A phenylalanine on one of the target's helices is the landmark of this site, with several side chains of the starting nanobody (VHH) gathered around its ring. The target is a Fido domain-containing protein from the Microgenomates group, and the sequence may cover just one domain. All structures and binding changes here are computed predictions, unconfirmed by measurement.

Target sequence: MKYLTVDEVVAMHSGVIKQFGGLPGIHSFDLLYSAIERPKATFGGDDLYETIFDKAAALIHSLILNHPFVDGNKRTAFVSLARFLYINKVKFMANQREIVSYFLNIEQKKPTIRLIASWINKHCQ

Starting nanobody: EVQLVESGGGLVQAGGSLRLSCVASGINLSTRLLAWYRQPPGNERDWVATILLGEKRYADSVKGRFTVSRDNAKNTLYLQMNSLEPEDTATYYCWDFVSSIWGQGTLVTVSS

In silico complex, binder last:
Amino acid sequence: MKYLTVDEVVAMHSGVIKQFGGLPGIHSFDLLYSAIERPKATFGGDDLYETIFDKAAALIHSLILNHPFVDGNKRTAFVSLARFLYINKVKFMANQREIVSYFLNIEQKKPTIRLIASWINKHCQ
Amino acid sequence: EVQLVESGGGLVQAGGSLRLSCVASGINLSTRLLAWYRQPPGNERDWVATILLGEKRYADSVKGRFTVSRDNAKNTLYLQMNSLEPEDTATYYCWDFVSSIWGQGTLVTVSS
């Protein structure tokens, strides 16, 4: 299992801000670090997020809802999801309308991590 | 393996047009952050245009003259370049943020 680093996510965020606008900067480093480390969380020596889809869901749930960056959290969450799946050799196959619609749904409806993982699983090969 | 191959570069007179293509393999373009960059002779690579989830962005120097688009069926990213100026002379690259992979580039030369 390969995980994203804080440096990678910050680099992706910088690219998102440079190209799409918004205020730069990290709102809370603690929230950023927590989001990046969440997929590795354990309880009683076992992974709290068992599957790659559970881990990916935990990552984007935190990035979208906890707002570790000043701006660009949703776009950064999308790019982070795509990279997390890529480095673990999982093929992400969603159309743009579905991605936009679902990420807005996460922000507005705050679904459980289980539901987010199910959505990611449906769109992976 | 992710592979990006640019084409469509060449020599063109100022005021002319070119259309660049970037054919991708090993990825689904709809789930990627793809960008066009250019490297003028003796200079750094500069961002030109990006498309993310249907949203398009352009550097100020090309706004109104260049259009980025994609064809998901052909897994191809395009850059339509109109009203070309000598300062647009550069090697043009496509880049995937997610894989950190560059294409090999295609040279555009705009003569005055």

Numbering runs sequentially along each chain, without an antibody scheme. The landmark is target F20. The binder's CDR2 loop lies against it and extends toward target F78 and Q96, CDR1 follows the target's F92 to A94 loop, and CDR3 reaches target R83 and Y86. Every replacement is in the binder, and each mutant is built from and compared with the baseline, the best design so far.

Problem: Are L to E at position 53 and S to P at position 99 likely to make the binder stickier?

Solution: No, likely far less sticky. In the baseline, L53 in CDR2 rests against target F78, Q96, I99 and V100, and S99 in CDR3 meets target Y86. The mutant cannot be placed reliably on the target. A charge probably suits that largely hydrophobic patch poorly, although proline may also distort CDR3.

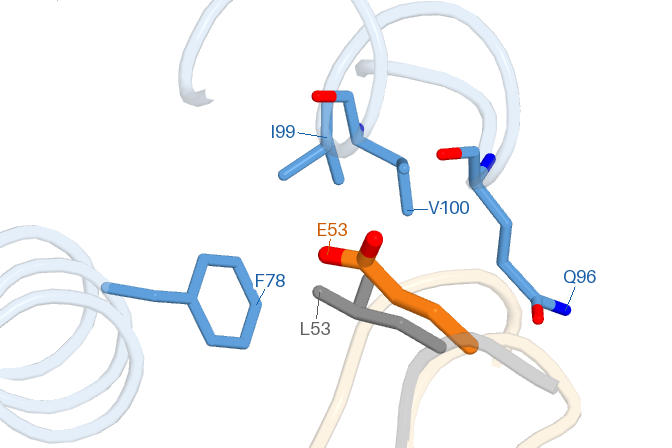
L to E at position 53, overlaid on the baseline pose near target F78, Q96, I99 and V100, with the old side chain gray, the new one orange and target residues blue. These views use one predicted model apiece and draw its polar contacts as dashes; the discussion ignores those that don't recur across predictions.

Problem: Characterise the effect of S to R at position 100 on binding.

Solution: Neutral: predicted binding is essentially unaltered. This CDR3 serine only grazes target R83. Arginine lies against it, but the like charges may cancel any benefit, and binder F97 loses contact with target G15. The baseline stays.

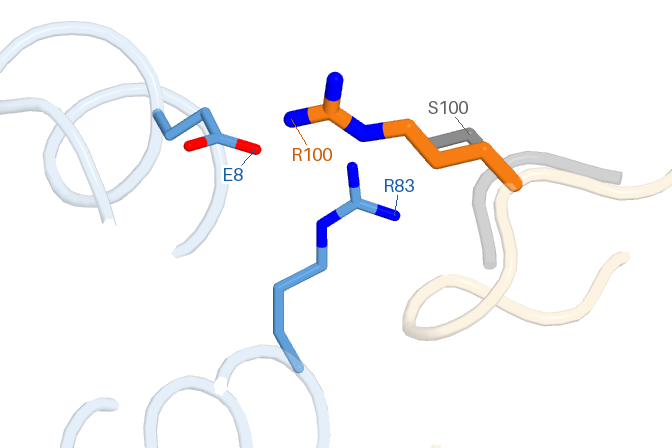
S to R at position 100, with target E8 and R83.

Problem: Should a mutant with G to L at position 54, F to Q at position 97 and S to R at position 100 be considered a gain-of-binding variant?

Solution: Yes, it is predicted to gain binding. In CDR2, glycine's backbone hydrogen bond to target Q96 gives way to leucine packing against target Q96, R97 and V100. In CDR3, Q97 gives up phenylalanine's contacts with target G15 and Q19, merely brushing M12, while R100 now forms a salt bridge with target E8. The added hydrophobic cover at 54 is a plausible cause, but its share is not isolated. All three replacements enter the baseline.

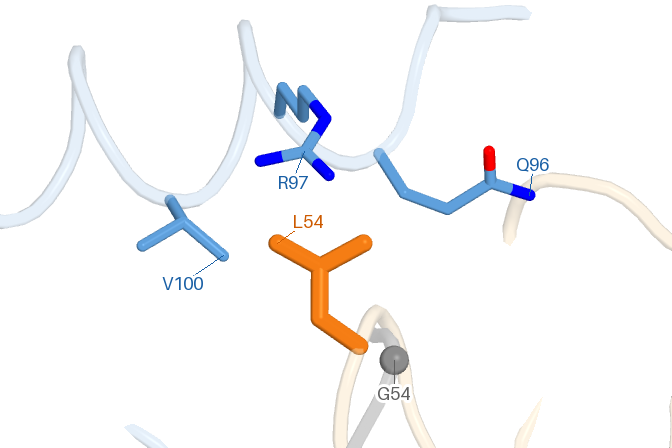
G to L at position 54, with target Q96, R97 and V100.

Problem: What is the binding outcome of T to S at position 31 with L to R at position 53?

Solution: A large predicted reduction. T31 in CDR1 normally hydrogen-bonds to the backbone of target F92 and sits against F92 and M93, while L53 covers the hydrophobic patch. The mutant binds elsewhere in the model, with both new residues hydrogen-bonding to target N66. A charge at 53 again looks suspect, though losing threonine's methyl may contribute.

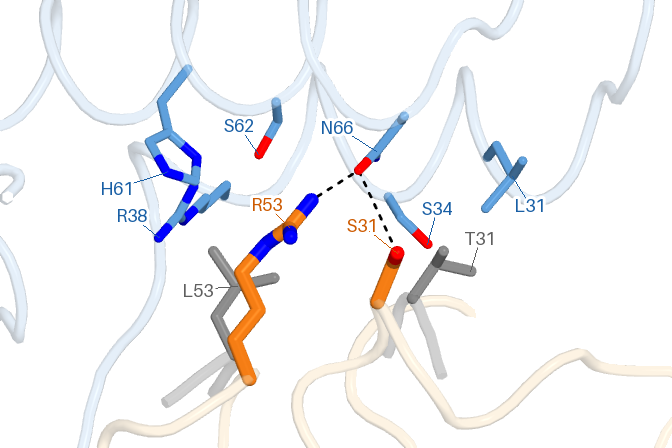
L to R at position 53 and T to S at position 31, with the old binder overlaid on the new pose near target R38 and N66.

Problem: Should S to E at position 30 with L to F at position 52 be avoided?

Solution: Yes, predicted binding drops sharply. In CDR1, position 30 loses its backbone hydrogen bond to target Q96, and neighbouring T31 loses its bond to target F92. In CDR2, phenylalanine keeps leucine's contacts with target F20, R75 and F78 and adds V79. Either larger side chain could be pushing CDR1 out of place.

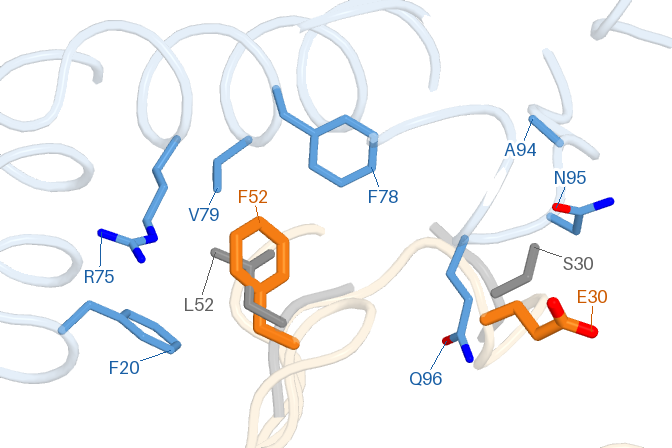
L to F at position 52 and S to E at position 30, with target residues including F20, F78 and Q96.

Problem: Is V to I at position 98 likely to make the binder stickier?

Solution: Yes, likely stickier. This CDR3 valine nestles against target A82, R83 and Y86, with a backbone hydrogen bond to R83. Isoleucine keeps all of that and also reaches target V79. Its extra carbon probably fills spare hydrophobic space while preserving valine's branched shape. I98 joins the baseline.

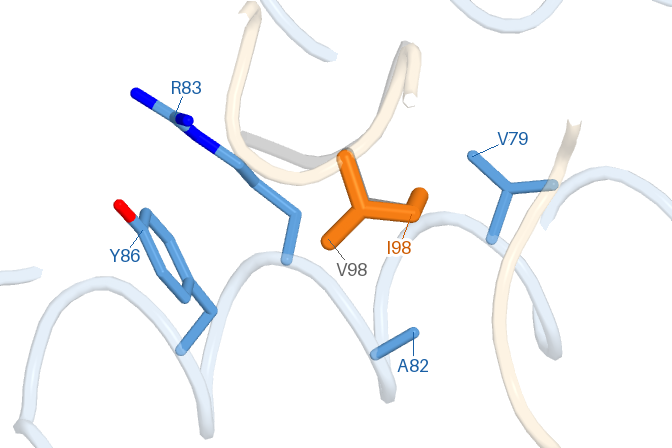
V to I at position 98, with target V79, A82, R83 and Y86.

Problem: Characterise the combined effect of S to G at position 30, R to K at position 57 and R to D at position 100.

Solution: Neutral: predicted binding stays about level. G30 keeps the backbone bond to target Q96 but loses the bond to A94. K57 in CDR2 still touches target F20, without arginine's hydrogen bond to its backbone or the nearby like charge of target R75. D100 loses both the salt bridge to target E8 and the repulsion from R83. Gains and losses may balance, and the baseline stays.

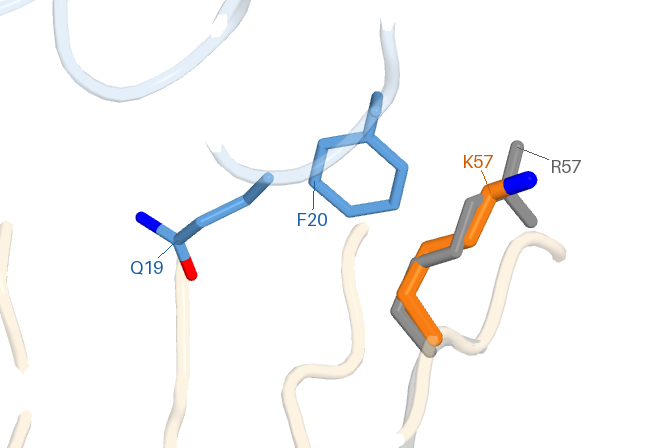
R to K at position 57, with target Q19 and F20.

Problem: Should a mutant with R to N at position 32 and R to N at position 57 be considered a gain-of-binding variant?

Solution: No, it is predicted to lose binding. Position 32 in CDR1 has only glancing contact, with target Y86 before and F78 after. N57 shifts its hydrogen bond from the backbone of target F20 to that of Q19, and binder L33 loses contact with F20. Looser packing around that ring may contribute, though neither replacement can be singled out.

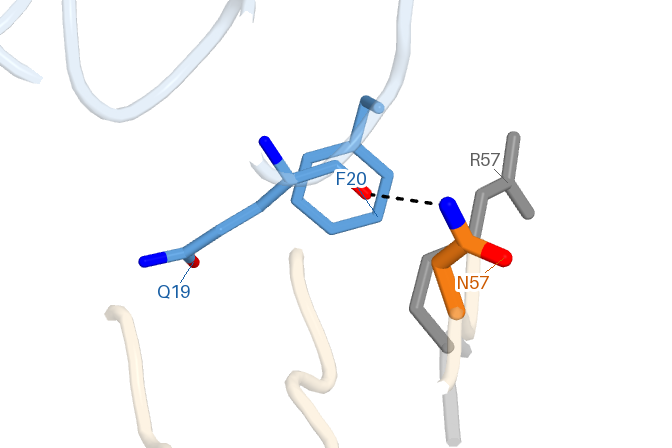
R to N at position 57, with target Q19 and F20.

Problem: What is the binding outcome of L to I at position 52, L to K at position 53 and R to K at position 57?

Solution: A large predicted reduction. All three CDR2 residues leave the surface around target F20 and F78. In the new pose, I52 and K53 lie against target R38, and K57 against F43 and L48. Since K57 was tolerated in another combination, the altered leucines are the likelier cause.

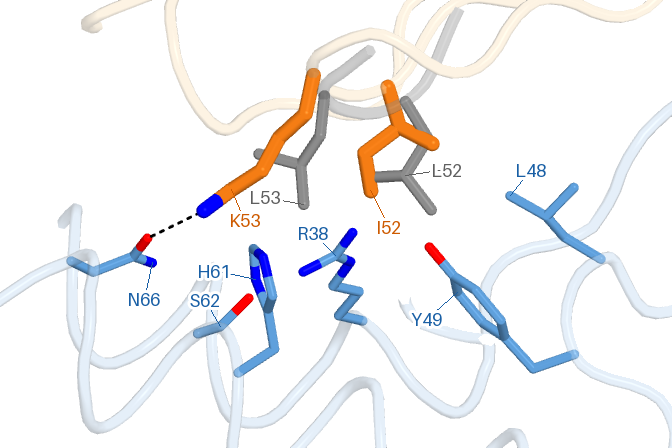
L to K at position 53 and L to I at position 52, with the old binder overlaid on the new pose near target R38, L48 and N66.

Problem: Should the combination of T to D at position 31, R to N at position 57 and S to M at position 99 be avoided?

Solution: Yes, predicted binding drops steeply. D31 loses threonine's hold on target F92 and M93, and binder S30 loses its bonds to target A94 and Q96. N57 still touches target F20, and M99 still touches Y86. The weakened CDR1 attachment suggests aspartate fits poorly, though the other replacements may add to the loss.

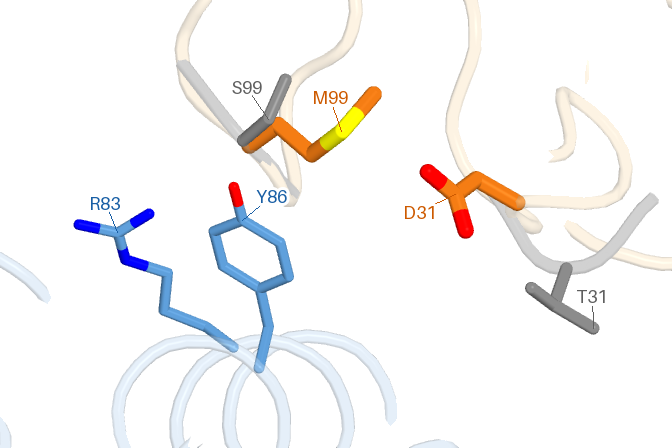
T to D at position 31 and S to M at position 99, with the old binder overlaid on the new pose near target R83 and Y86.

Problem: Are L to S at position 52 and R to D at position 57 likely to make the binder stickier?

Solution: No, likely much less sticky. Both original residues lean on target F20, and L52 also covers R75, F78 and V79. No dependable pose emerges for the mutant. Short polar side chains probably cannot cover this surface, even though aspartate might seem to complement target R75.

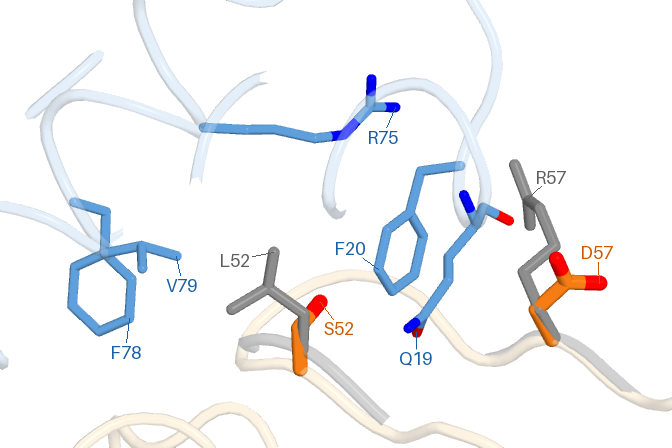
L to S at position 52 and R to D at position 57, overlaid on the baseline pose near target F20, R75 and F78.

Problem: Characterise the effect of N to S at position 28 with K to S at position 56.

Solution: Favourable: predicted binding improves. Position 28 in CDR1 touches target M93 both before and after, while position 56 in CDR2 has no lasting target contact in either form. The contacts do not explain the gain. Both serines enter the baseline.

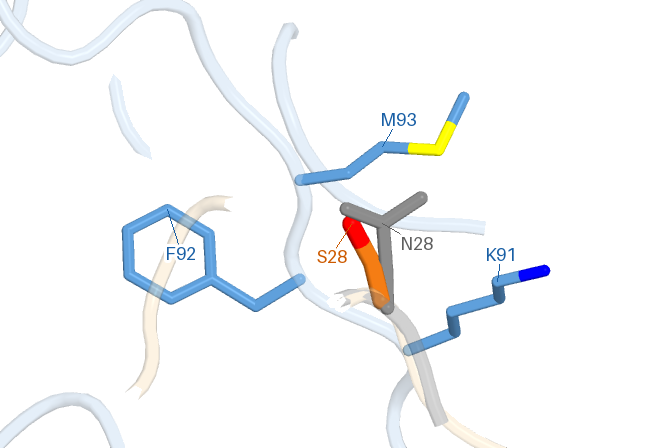
N to S at position 28, with target K91, F92 and M93.

Problem: Should a mutant with L to A at position 53, R to N at position 57 and R to E at position 100 be considered a gain-of-binding variant?

Solution: No, it is predicted to lose a great deal of binding. Alanine scarcely reaches target F78, Q96 and V100, and misses I99. N57 exchanges packing on target F20 for a hydrogen bond to Q19's backbone, and E100 loses the salt bridge to target E8. Position 53 seems to need bulk as well as hydrophobicity, although the causes are mixed here.

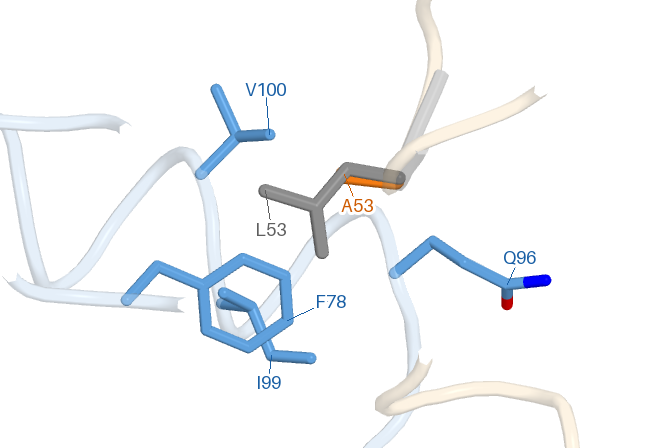
L to A at position 53, with target F78, Q96, I99 and V100.

Problem: What is the binding outcome of L to Y at position 52 with I to H at position 98?

Solution: A large predicted reduction. L52 and I98 both touch target V79, one beside F78 and the other beside A82. With the replacements, the model finds no convincing arrangement. Rigid rings bearing polar groups probably fit these surfaces poorly, and either could be responsible.

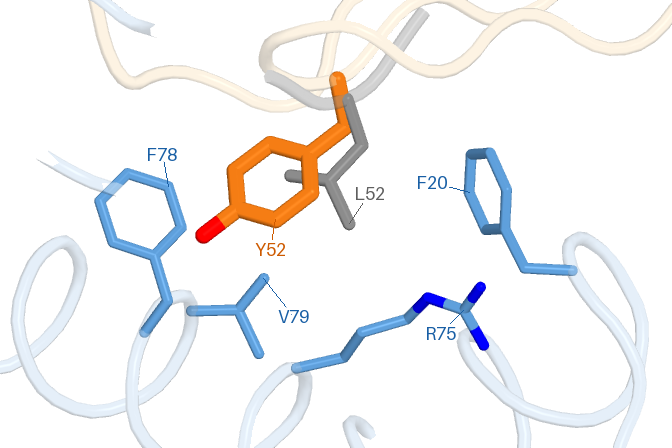
L to Y at position 52, overlaid on the baseline pose near target F20, R75, F78 and V79.

Problem: Should T to W at position 31 be avoided?

Solution: Yes, predicted binding falls sharply. Tryptophan keeps a hydrogen bond to the backbone of target F92 and reaches F78, A82 and I99, but leaves M93. Binder I27, S30 and L52 lose contacts with target Y86, Q96 and R75, respectively. The bulky ring appears to gain its own contacts at the expense of the surrounding fit.

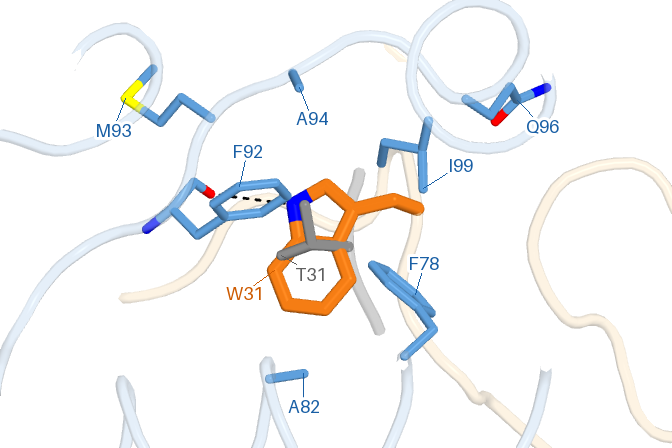
T to W at position 31, with target residues including F78, A82, F92 and I99.

Problem: Is R to M at position 57 likely to make the binder stickier?

Solution: No, likely far less sticky. Methionine keeps contact with target F20, adds Q19 and removes the like charge near R75, which all looks attractive. However, binder I27, L52 and N72 lose contacts with target Y86, V79 and Q96, respectively. Arginine may help position the binder, but the local contacts do not explain so large a loss.

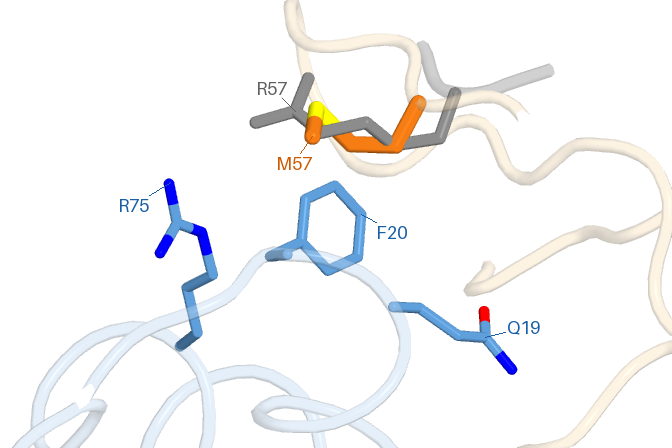
R to M at position 57, with target Q19, F20 and R75.

Problem: Characterise the effect of I to A at position 51.

Solution: Strongly unfavourable: predicted binding suffers. I51 only skims target F20, and alanine makes no stable contact. Yet the pose shifts, and CDR1 loses contacts with target Y86, M93 and A94. Isoleucine probably supports the binder's loops from within.

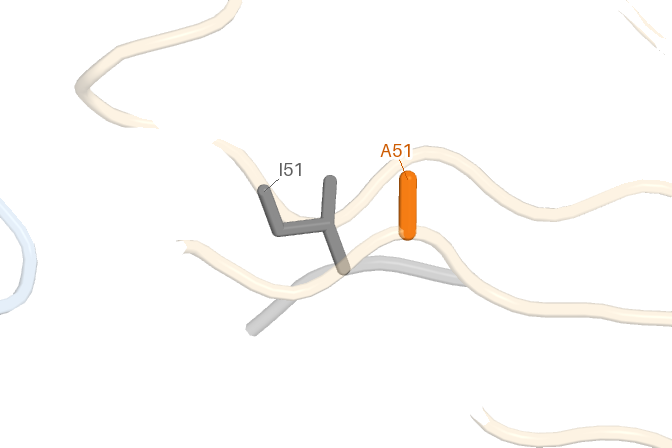
I to A at position 51, with no target residue close enough to be drawn.

Problem: Should a mutant with R to K at position 57 and S to T at position 99 be considered a gain-of-binding variant?

Solution: No, it is predicted to lose binding. K57 still meets target F20 and T99 still meets target Y86, but binder L52 slips off target V79 and binder R100 off target R83. Lysine was tolerated earlier with different partners, so the cost may come from threonine or from lysine in this setting.

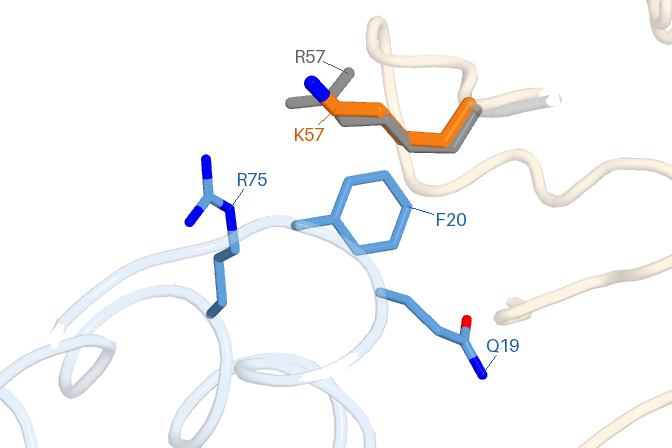
R to K at position 57, with target Q19, F20 and R75.

The best design overall carries S28, L54, S56, Q97, I98 and R100. It is predicted to bind far better than the starting nanobody, with a confidently modelled interface.

Final nanobody: EVQLVESGGGLVQAGGSLRLSCVASGISLSTRLLAWYRQPPGNERDWVATILLLESRYADSVKGRFTVSRDNAKNTLYLQMNSLEPEDTATYYCWDQISRIWGQGTLVTVSS

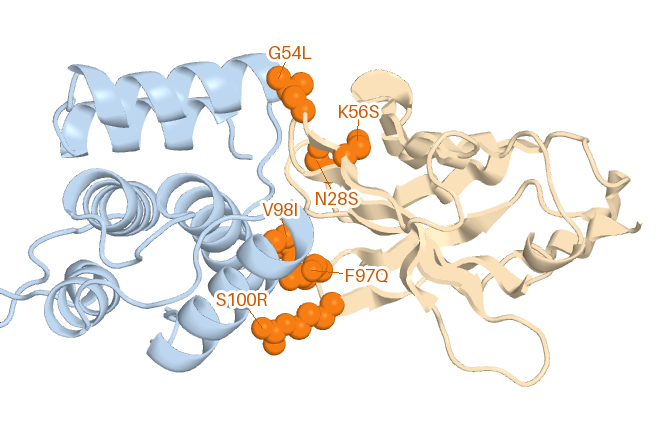
The final complex, with the target pale blue, the binder pale orange and side chains that differ from the start as orange spheres.

Against this target, the predictions favor aliphatic side chains of moderate size at the centre of the interface. Binder L52 covers target F20, R75, F78 and V79, and L53 covers target F78, Q96, I99 and V100. Every mutant altering either leucine fares far worse, though always with other replacements present. L54 extends this cover, and I98, against target V79, A82, R83 and Y86, is the only replacement shown to help on its own.

Around that centre, the predictions favor a compact T31 bonded to the backbone of target F92, a small residue at 30, and I51 as probable internal support. Binder E55 pairs with target R75 and T50 hydrogen-bonds to target Q19, though neither is varied. Arginine remains the safest choice at 57 despite the nearby positive charge, and serine at 99, while position 100 appears more forgiving. The models argue against charge or lost bulk at 53, rings or small polar residues at 52, and enlargements that add local contacts while dislodging CDR1.